The starting design is an antibody Fv modelled against a DUF1659 domain-containing protein from Evansella, where it sits mainly on the target's strands. The structures and binding effects described here all come from computer predictions, not measurements.

Target: MGDLTSTRLSVVYIADYTTDGDPVFKVRQFRNILPQASNENLFNAAVAISSLQQHELHRVERNNSYELAE

Starting design: VH: QVQLQQSGPGLVKPSQTLSLTCTVAGGSISRKYYNWSWIRQPAGKGLEWIGRISKNGITNYNPSLKSRVTISVDTSKNQFSLRLSSVTAEDTAVYYCARAYIISSTGSYYMDVWGKGTTVTVSS VL: AIRMTQSPSSLSASVGDRVTITCQASQDVWDDLNWYQQKPGKAPKLLIYVSDKLETGVPSRFSGSGFGTDFTFTISSLQPEDIATYYCQQSDGWPWTFGQGTKLEIK

Computed backbone of the complex, before any changes:
């Protein structure tokens, strides 16, 4: 496993529904996340962020990027 | 091309209910990814969004008007309507209906088709 | 509600000039920012959506840019038919809100 170089937090909202009832998603991505931040802390932060806007929170994602070495 | 045809009275007395209708021509009010909005503009002033409705009856209203506003949709008539209760002279404006599209991949909205507007005067 | 502040409120320019109008949101709206043109006595017309995307049929002299809170609308070479009031509008949150408008005149 390579060296962890960055972490991003993606907050996925339901922006609306189509006429067929399918959800339409809106993704808000936050960069510059401390790589050592726990999943619990990231989730709590996402919930707090979601309370500042009116779309329904659907999912919270953590994305880690690693630099590979020989 | 889709066109929005507005109808409703141009003169309303204070304390009455303003009622406007917008008919979708050249397309269906039930098209996927579209919803339907009302906007107003007092003479010489800016635009104020009133609210929107989806084909399925999901609404959002401007909090400044929320207690007085009802937007409804009648899919069988290809129409959506605005009711604004207890009007005063402050409700005198040009009222527009508009179609809003939501981009499925980003959840972003924009209003791509507008009615020509209905001038509504609130006066005794 | 998210406040949208346009600058300038009015502006005069000559045919051929580069015109720049700015719009500032009171909070982050990402790229959920649209630009409309309203000619006297007419309904608004969509020009730019999602900050920088040109609506079909809109001349390429119109453009937009920005992300977050600060947005710019540009006419690269002003034409006589561009006399209008221009509005930005955020669609990130309810209620949708417009800037106060920028009235553009030809000198």
């Amino acid at each position: 496993m390579g060296d962890l170089t960055s972490t991003r937090l993606s907050v996925v909202y339901i922006a609306d529904y189509t006429t067929d009832g399918d959800p339409v998603f809106k993704v808000r991505q936050f960069r510059n996340i401390l790589p050592q931040a726990s999943n619990e802390n990231l989730f709590n932060a996402a919930v707090a962020i979601s309370s500042l806007q009116q779309h329904e929170l659907h999912r919270v994602e953590r994305n880690n990027s690693y630099e590979l070495a020989e | 091309q889709v066109q929005l045809q507005q109808s409703g009275p141009g003169l309303v007395k204070p304390s009455q209910t303003l009622s406007l209708t917008c008919t979708v021509a050249g397309g269906s009010i039930s098209r996927k990814y579209y919803n339907w909005s009302w906007i107003r503009q007092p003479a010489g002033k800016g635009l104020e969004w009133i609210g929107r409705i989806s084909k399925n009856g999901i609404t959002n209203y401007n909090p400044s008007l929320k207690s007085r506003v009802t937007i409804s949709v009648d899919t069988s008539k290809n129409q959506f309507s605005l009711r604004l209760s207890s009007v005063t002279a402050e409700d005198t404006a040009v009222y527009y209906c508009a179609r809003a599209y939501i981009i499925s991949s980003t959840g972003s909205y924009y209003m791509d088709v507008w009615g020509k507007g209905t001038t509504v005067t609130v006066s005794s | 509600a998210i406040r949208m502040t346009q600058s300038p409120s009015s502006l005069s320019a000559s045919v051929g000039d580069r015109v720049t109008i700015t719009c500032q949101a009171s909070q982050d709206v990402w790229d959920d920012l649209n630009w409309y043109q309203q000619k006297p006595g007419k309904a608004p017309k969509l020009l730019i959506y999602v900050s920088d995307k040109l609506e079909t049929g809109v001349p390429s002299r119109f453009s937009g840019s920005g992300f977050g809170t600060d947005f710019t609308f540009t006419i690269s070479s002003l034409q006589p038919e561009d006399i209008a009031t221009y509005y930005c509008q955020q669609s990130d949150g309810w209620p949708w809100t417009f800037g106060q408008g920028t009235k553009l005149e030809i000198k």

Numbering is sequential along each chain. Binder residues carry VH or VL, and all others belong to the target. VH Arg52 and VH Tyr109 hold Asp16, VH Lys32 pairs with Asp20 and Asp22, and VH Tyr33 and VH Ile102 rest on Val24. VL Trp30 lies against Arg28 and Phe30, VL Asp32 and VL Asp92 face the basic Lys26/Arg28 patch, and VL Trp94 meets Gln54.

What happens with VH I58V + VH T106S + VL W94L?

Result: Predicted affinity is lower than for the starting design. VH Ile58 and VH Thr106 only graze the target, whereas VL Trp94 packs against Gln54 and makes a backbone hydrogen bond to it. Losing that broad ring may be the main cost, but the variant has no reliable pose to confirm this.

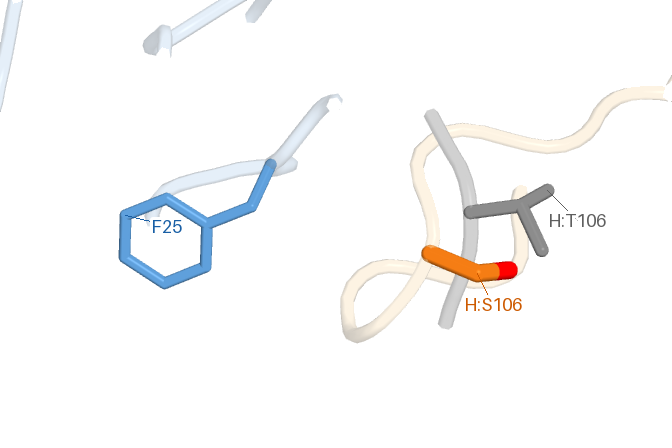
VH T106S near target Phe25, with the old side chain gray, the new one orange and the target blue. Dashes in these pictures mark polar contacts in a single prediction; the description keeps to bonds found in a majority of the models.

How does the starting design take VH R52D + VH T106M + VL W30E?

Result: The set is predicted to be damaging, and its placement is uncertain. An acid replaces VH Arg52, the salt-bridge partner of Asp16, and another replaces the ring covering Arg28 and Phe30. Charge repulsion and lost packing are both plausible causes.

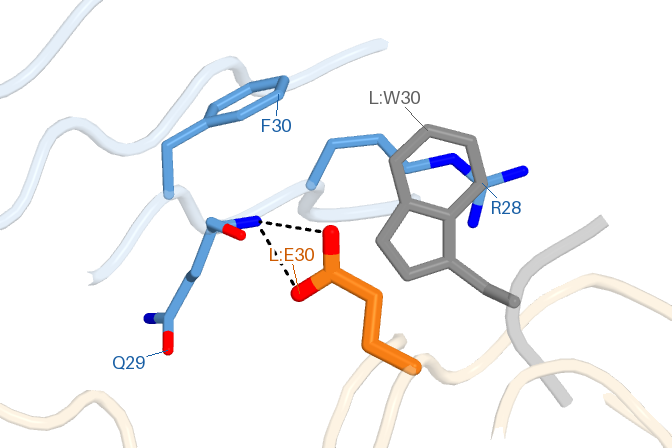
VL W30E beside target Arg28, Gln29 and Phe30.

What about VH I102F + VH S105G + VH T106R, all in CDR-H3?

Result: Predicted affinity is again lower, so the starting design remains the running best. VH Ile102 sits on Val24, while the other two residues brush Phe25. A bulkier ring or a more flexible loop might spoil that fit, though no dependable pose shows how.

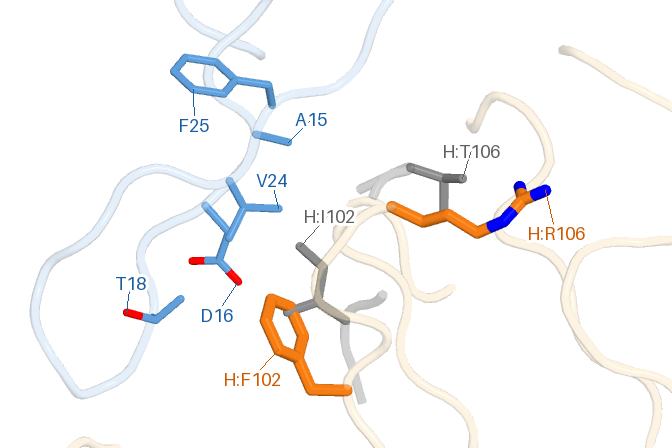
VH I102F + VH T106R with target Asp16, Val24 and Phe25.

Where does VL D32E + VL G93E lead?

Result: Predicted affinity is higher, and this variant becomes the running best. Local contacts do not explain it: VL Glu32 gives up salt bridges to Lys26 and Arg28, and VL Glu93 finds no steady partner. Elsewhere, VH Arg52 loses its bridge to Asp16, but VH Ser104 and VH Thr106 gain main-chain hydrogen bonds with Phe25 and Val27. Better seating of CDR-H3 along that strand may be the benefit.

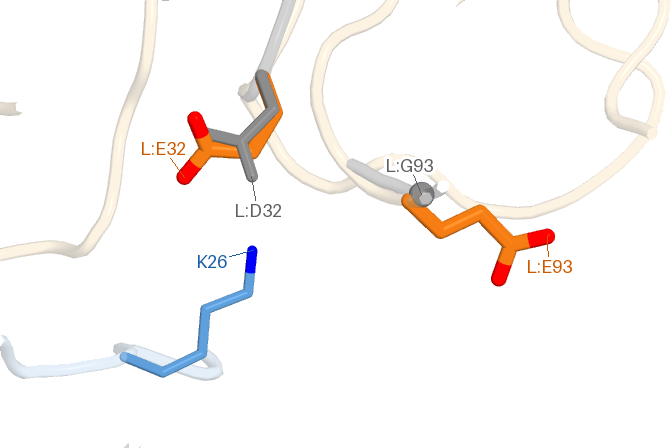
VL D32E + VL G93E near target Lys26, with the old binder laid onto the new pose.

On this new background, what does VH S104Q + VH G107Q + VL W30L do?

Result: It is predicted to be severely damaging. In the running best, VH Ser104 and VH Gly107 bond backbone to backbone with Phe25, and VL Trp30 covers Arg28 and Gln29, hydrogen-bonding to the latter's backbone. The variant cannot be placed reliably. Glycine permits conformations that other residues resist, and leucine offers less surface than tryptophan, so either change could matter.

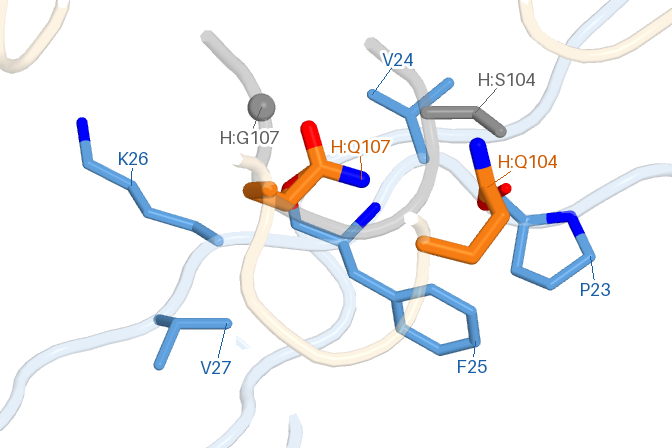
VH G107Q + VH S104Q along target Pro23 to Val27.

How does VH K55Y + VH G107F fare?

Result: Predicted affinity is far lower, with no trustworthy pose. VH Lys55 packs and hydrogen-bonds at Thr19, and VH Gly107 lies against the backbone of Phe25. Aromatic rings may crowd either close approach.

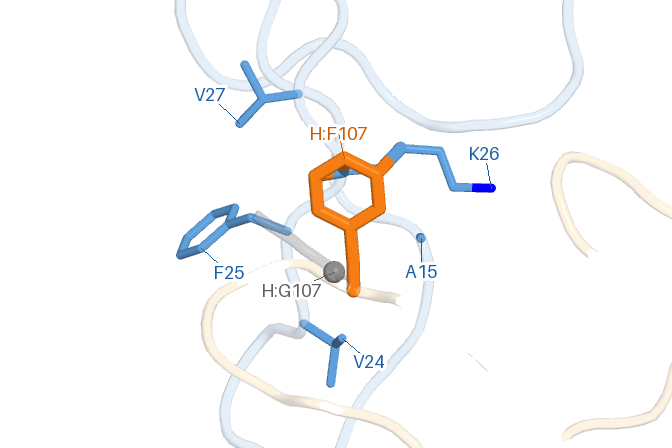
VH G107F near target Ala15 and Val24 to Val27.

What would you expect from VH T106N + VL W30Y?

Result: The pair is predicted to be highly damaging. VH Thr106 rests on Val27 and pairs with its backbone, while VL Trp30 engages Arg28 and Gln29. Asparagine lacks threonine's methyl group and tyrosine has a smaller ring system, so shape may matter here, although the new contacts are unresolved.

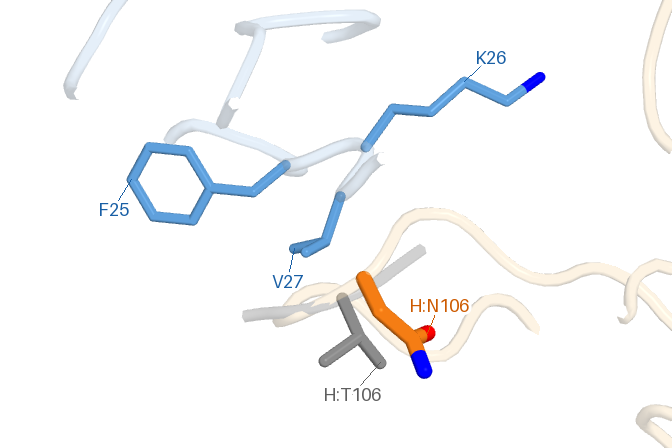
VH T106N beside target Phe25, Lys26 and Val27.

And from VH S104K + VL W30M?

Result: Predicted affinity is much lower, and no convincing complex emerges. Methionine cannot reproduce the flat face of VL Trp30 or its ring's hydrogen-bond donor, and lysine adds positive charge where VH Ser104 meets Phe25. Every variant replacing this tryptophan fares worse, though none changes it alone.

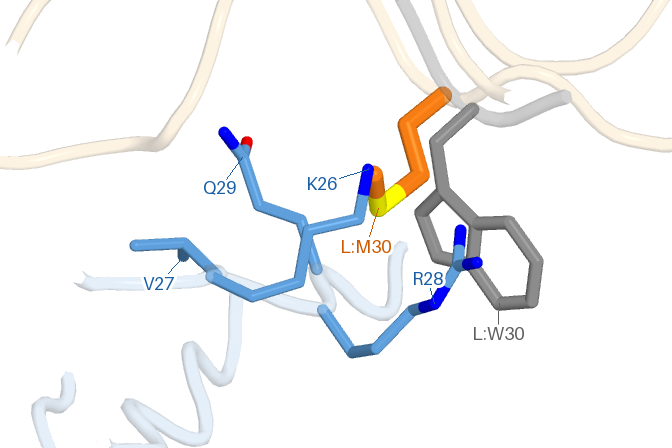
VL W30M with target Lys26 to Gln29.

What is the effect of VH R31E + VH S104E?

Result: The pair is predicted to be advantageous and is carried forward. VH Glu31 grazes Thr19, where arginine had no steady contact, and VH Glu104 trades the Phe25 backbone bond for a light touch on Val24. VH Thr106 also releases Val27. The gain may arise elsewhere, since VH Ser30 and VH Lys32 form backbone hydrogen bonds with Thr19 and VH Arg52 recovers its bridge to Asp16.

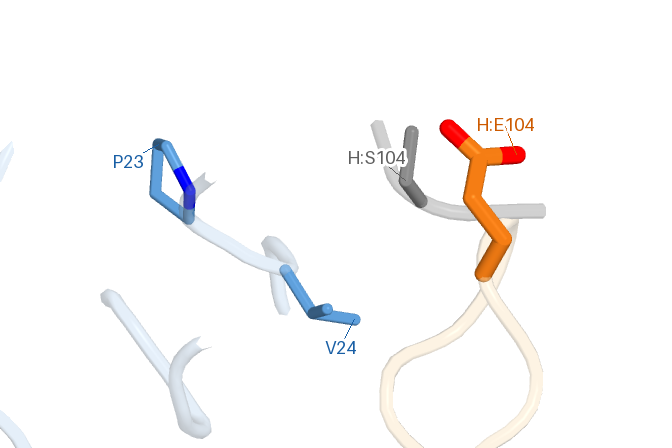
VH S104E near target Pro23 and Val24.

Which way does VH S54L + VH Y109H + VL E55H go?

Result: Predicted affinity is higher, giving a new running best. VH Leu54 packs against Tyr17, where serine had no lasting contact, and VH Ile58 joins it. VH His109 keeps tyrosine's hydrogen bond and packing at Asp16, while VL position 55 stays out of steady contact. Covering the Tyr17 ring with nonpolar side chains is a likely contribution, though the mutations are not tested separately.

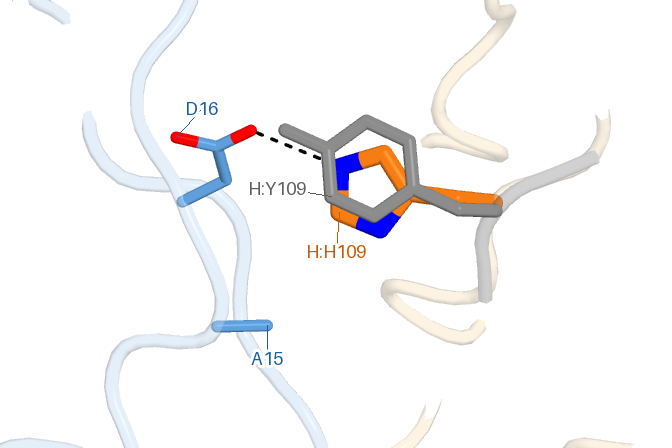
VH Y109H beside target Ala15 and Asp16.

What follows from VH S30R + VH L54I + VL D31W?

Result: Together they are predicted to be advantageous, and all are kept. VH Ile54 reaches Thr19 as well as Tyr17, so its branching may suit this surface. The backbone bond to Thr19 passes from VH position 30 to VH Glu31. VL Trp31 only skims Val27 and Arg28, adding little to aspartate's faint contact.

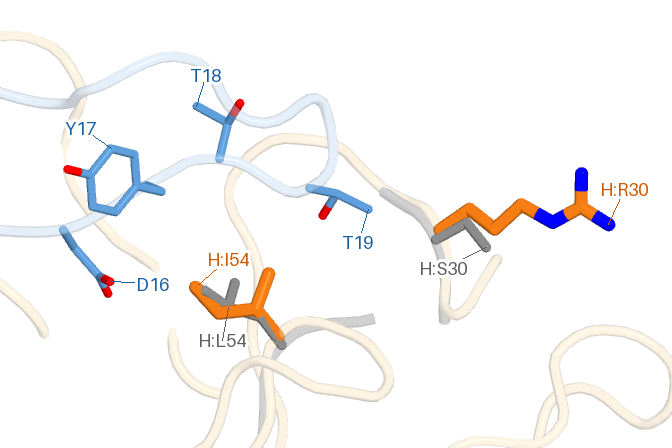
VH L54I + VH S30R along target Asp16 to Thr19.

How does VH I102A + VH G107N compare?

Result: Predicted affinity is far lower, and the pose is uncertain. Alanine is probably too short to replace VH Ile102 against Asp16 and Val24, and asparagine may disturb the backbone pairing of VH Gly107 with Phe25.

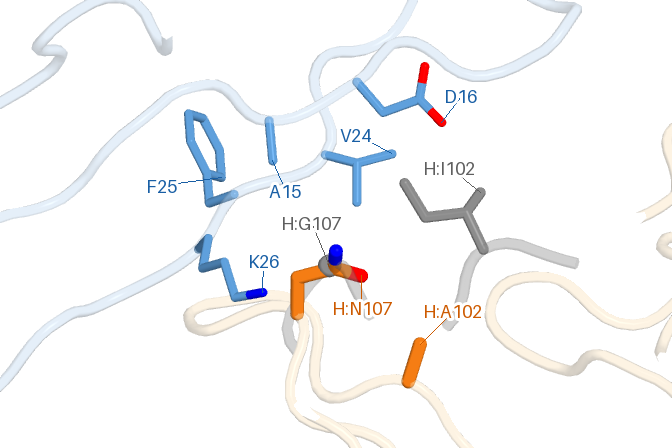
VH G107N + VH I102A with target Asp16, Val24 and Phe25.

What do two tyrosines, VH R30Y + VH R52Y, bring?

Result: They are predicted to be tolerated, with affinity about unchanged, so the running best stays. VH Tyr52 replaces the salt bridge to Asp16 with a hydrogen bond and packing, and VH Tyr30 takes over the backbone bond to Thr19 from VH Glu31. Asp16 apparently accepts a neutral donor here.

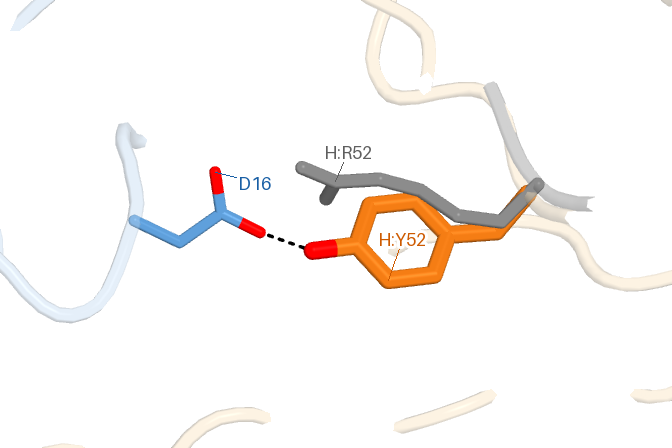
VH R52Y beside target Asp16.

What happens with VH I102L + VL E93D?

Result: Predicted affinity is higher, and both mutations join the running best. VH Leu102 keeps the packing on Asp16 and Val24. VL Glu93 by now rests on Gln54, but the shorter aspartate also reaches Gln53 and hydrogen-bonds to the Gln54 backbone. VL Trp94 gains contacts with Gln54 and His55, and VH Asn35 bonds to Asp16. These gains seem to outweigh losses that include the bond from VH Gly107 to Phe25 and the bridge from VH Lys32 to Asp22.

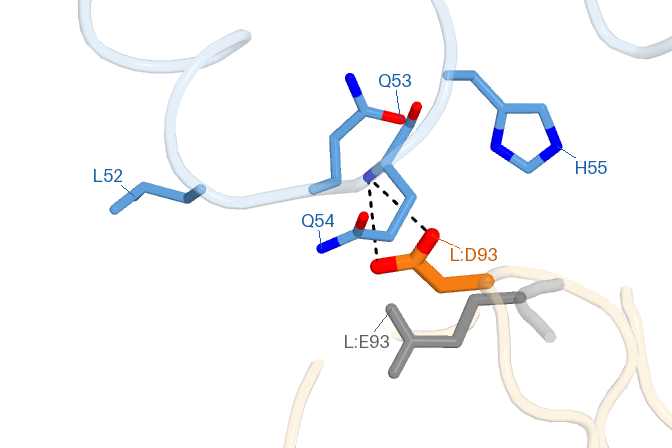
VL E93D with target Leu52 to His55.

Where does VH L102R + VL E32K take the design?

Result: The pair is predicted to be strongly damaging, and no reliable pose is found. VL Glu32 now forms a salt bridge with Arg28, which lysine would probably repel. Arginine in place of VH Leu102 might pair with Asp16, but it also brings a long, charged side chain against nonpolar Val24.

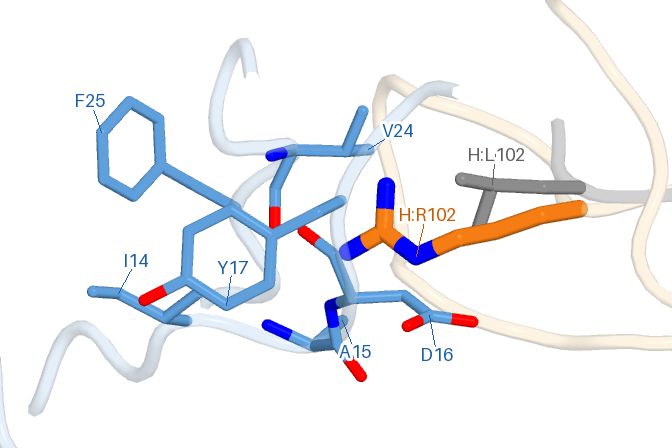
VH L102R near target Asp16 and Val24, with the variant laid onto the earlier design's pose.

The overall best carries VH S30R + R31E + S54I + I102L + S104E + Y109H and VL D31W + D32E + E55H + G93D. Its predicted affinity is far higher than the starting design's, and its interface is modelled with confidence.

Final design: VH: QVQLQQSGPGLVKPSQTLSLTCTVAGGSIREKYYNWSWIRQPAGKGLEWIGRIIKNGITNYNPSLKSRVTISVDTSKNQFSLRLSSVTAEDTAVYYCARAYLIESTGSHYMDVWGKGTTVTVSS VL: AIRMTQSPSSLSASVGDRVTITCQASQDVWWELNWYQQKPGKAPKLLIYVSDKLHTGVPSRFSGSGFGTDFTFTISSLQPEDIATYYCQQSDDWPWTFGQGTKLEIK

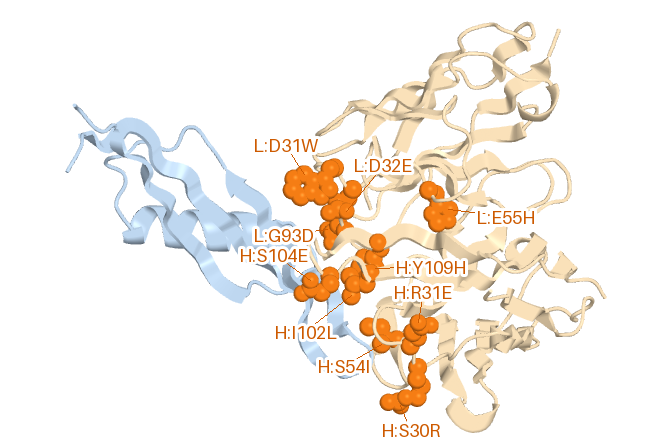
The final complex, with the target pale blue, the binder pale orange and side chains that differ from the start as orange spheres.

So what does this target want? The predictions favor hydrogen-bond donors around Asp16, supplied by VH Asn35, VH Arg52 and VH His109, with tyrosine also workable at the latter two positions. They favor branched nonpolar side chains at VH 54, against Tyr17 and Thr19, and at VH 102, against Asp16 and Val24. CDR-H1 adds packing on Thr18 and backbone bonds to Thr19.

On the light chain, they favor VL Trp30 across Arg28 to Phe30, acids at VL 32 and VL 92 facing the basic patch, and VL Asp93 with VL Trp94 on the loop from Gln53 to His55.

They argue against placing like charges opposite Asp16 or Arg28, replacing VL Trp30, VL Trp94 or VH Gly107, and making VH 102 tiny, aromatic or charged. Because every variant combines mutations, each of these preferences is an inference from the overall pattern.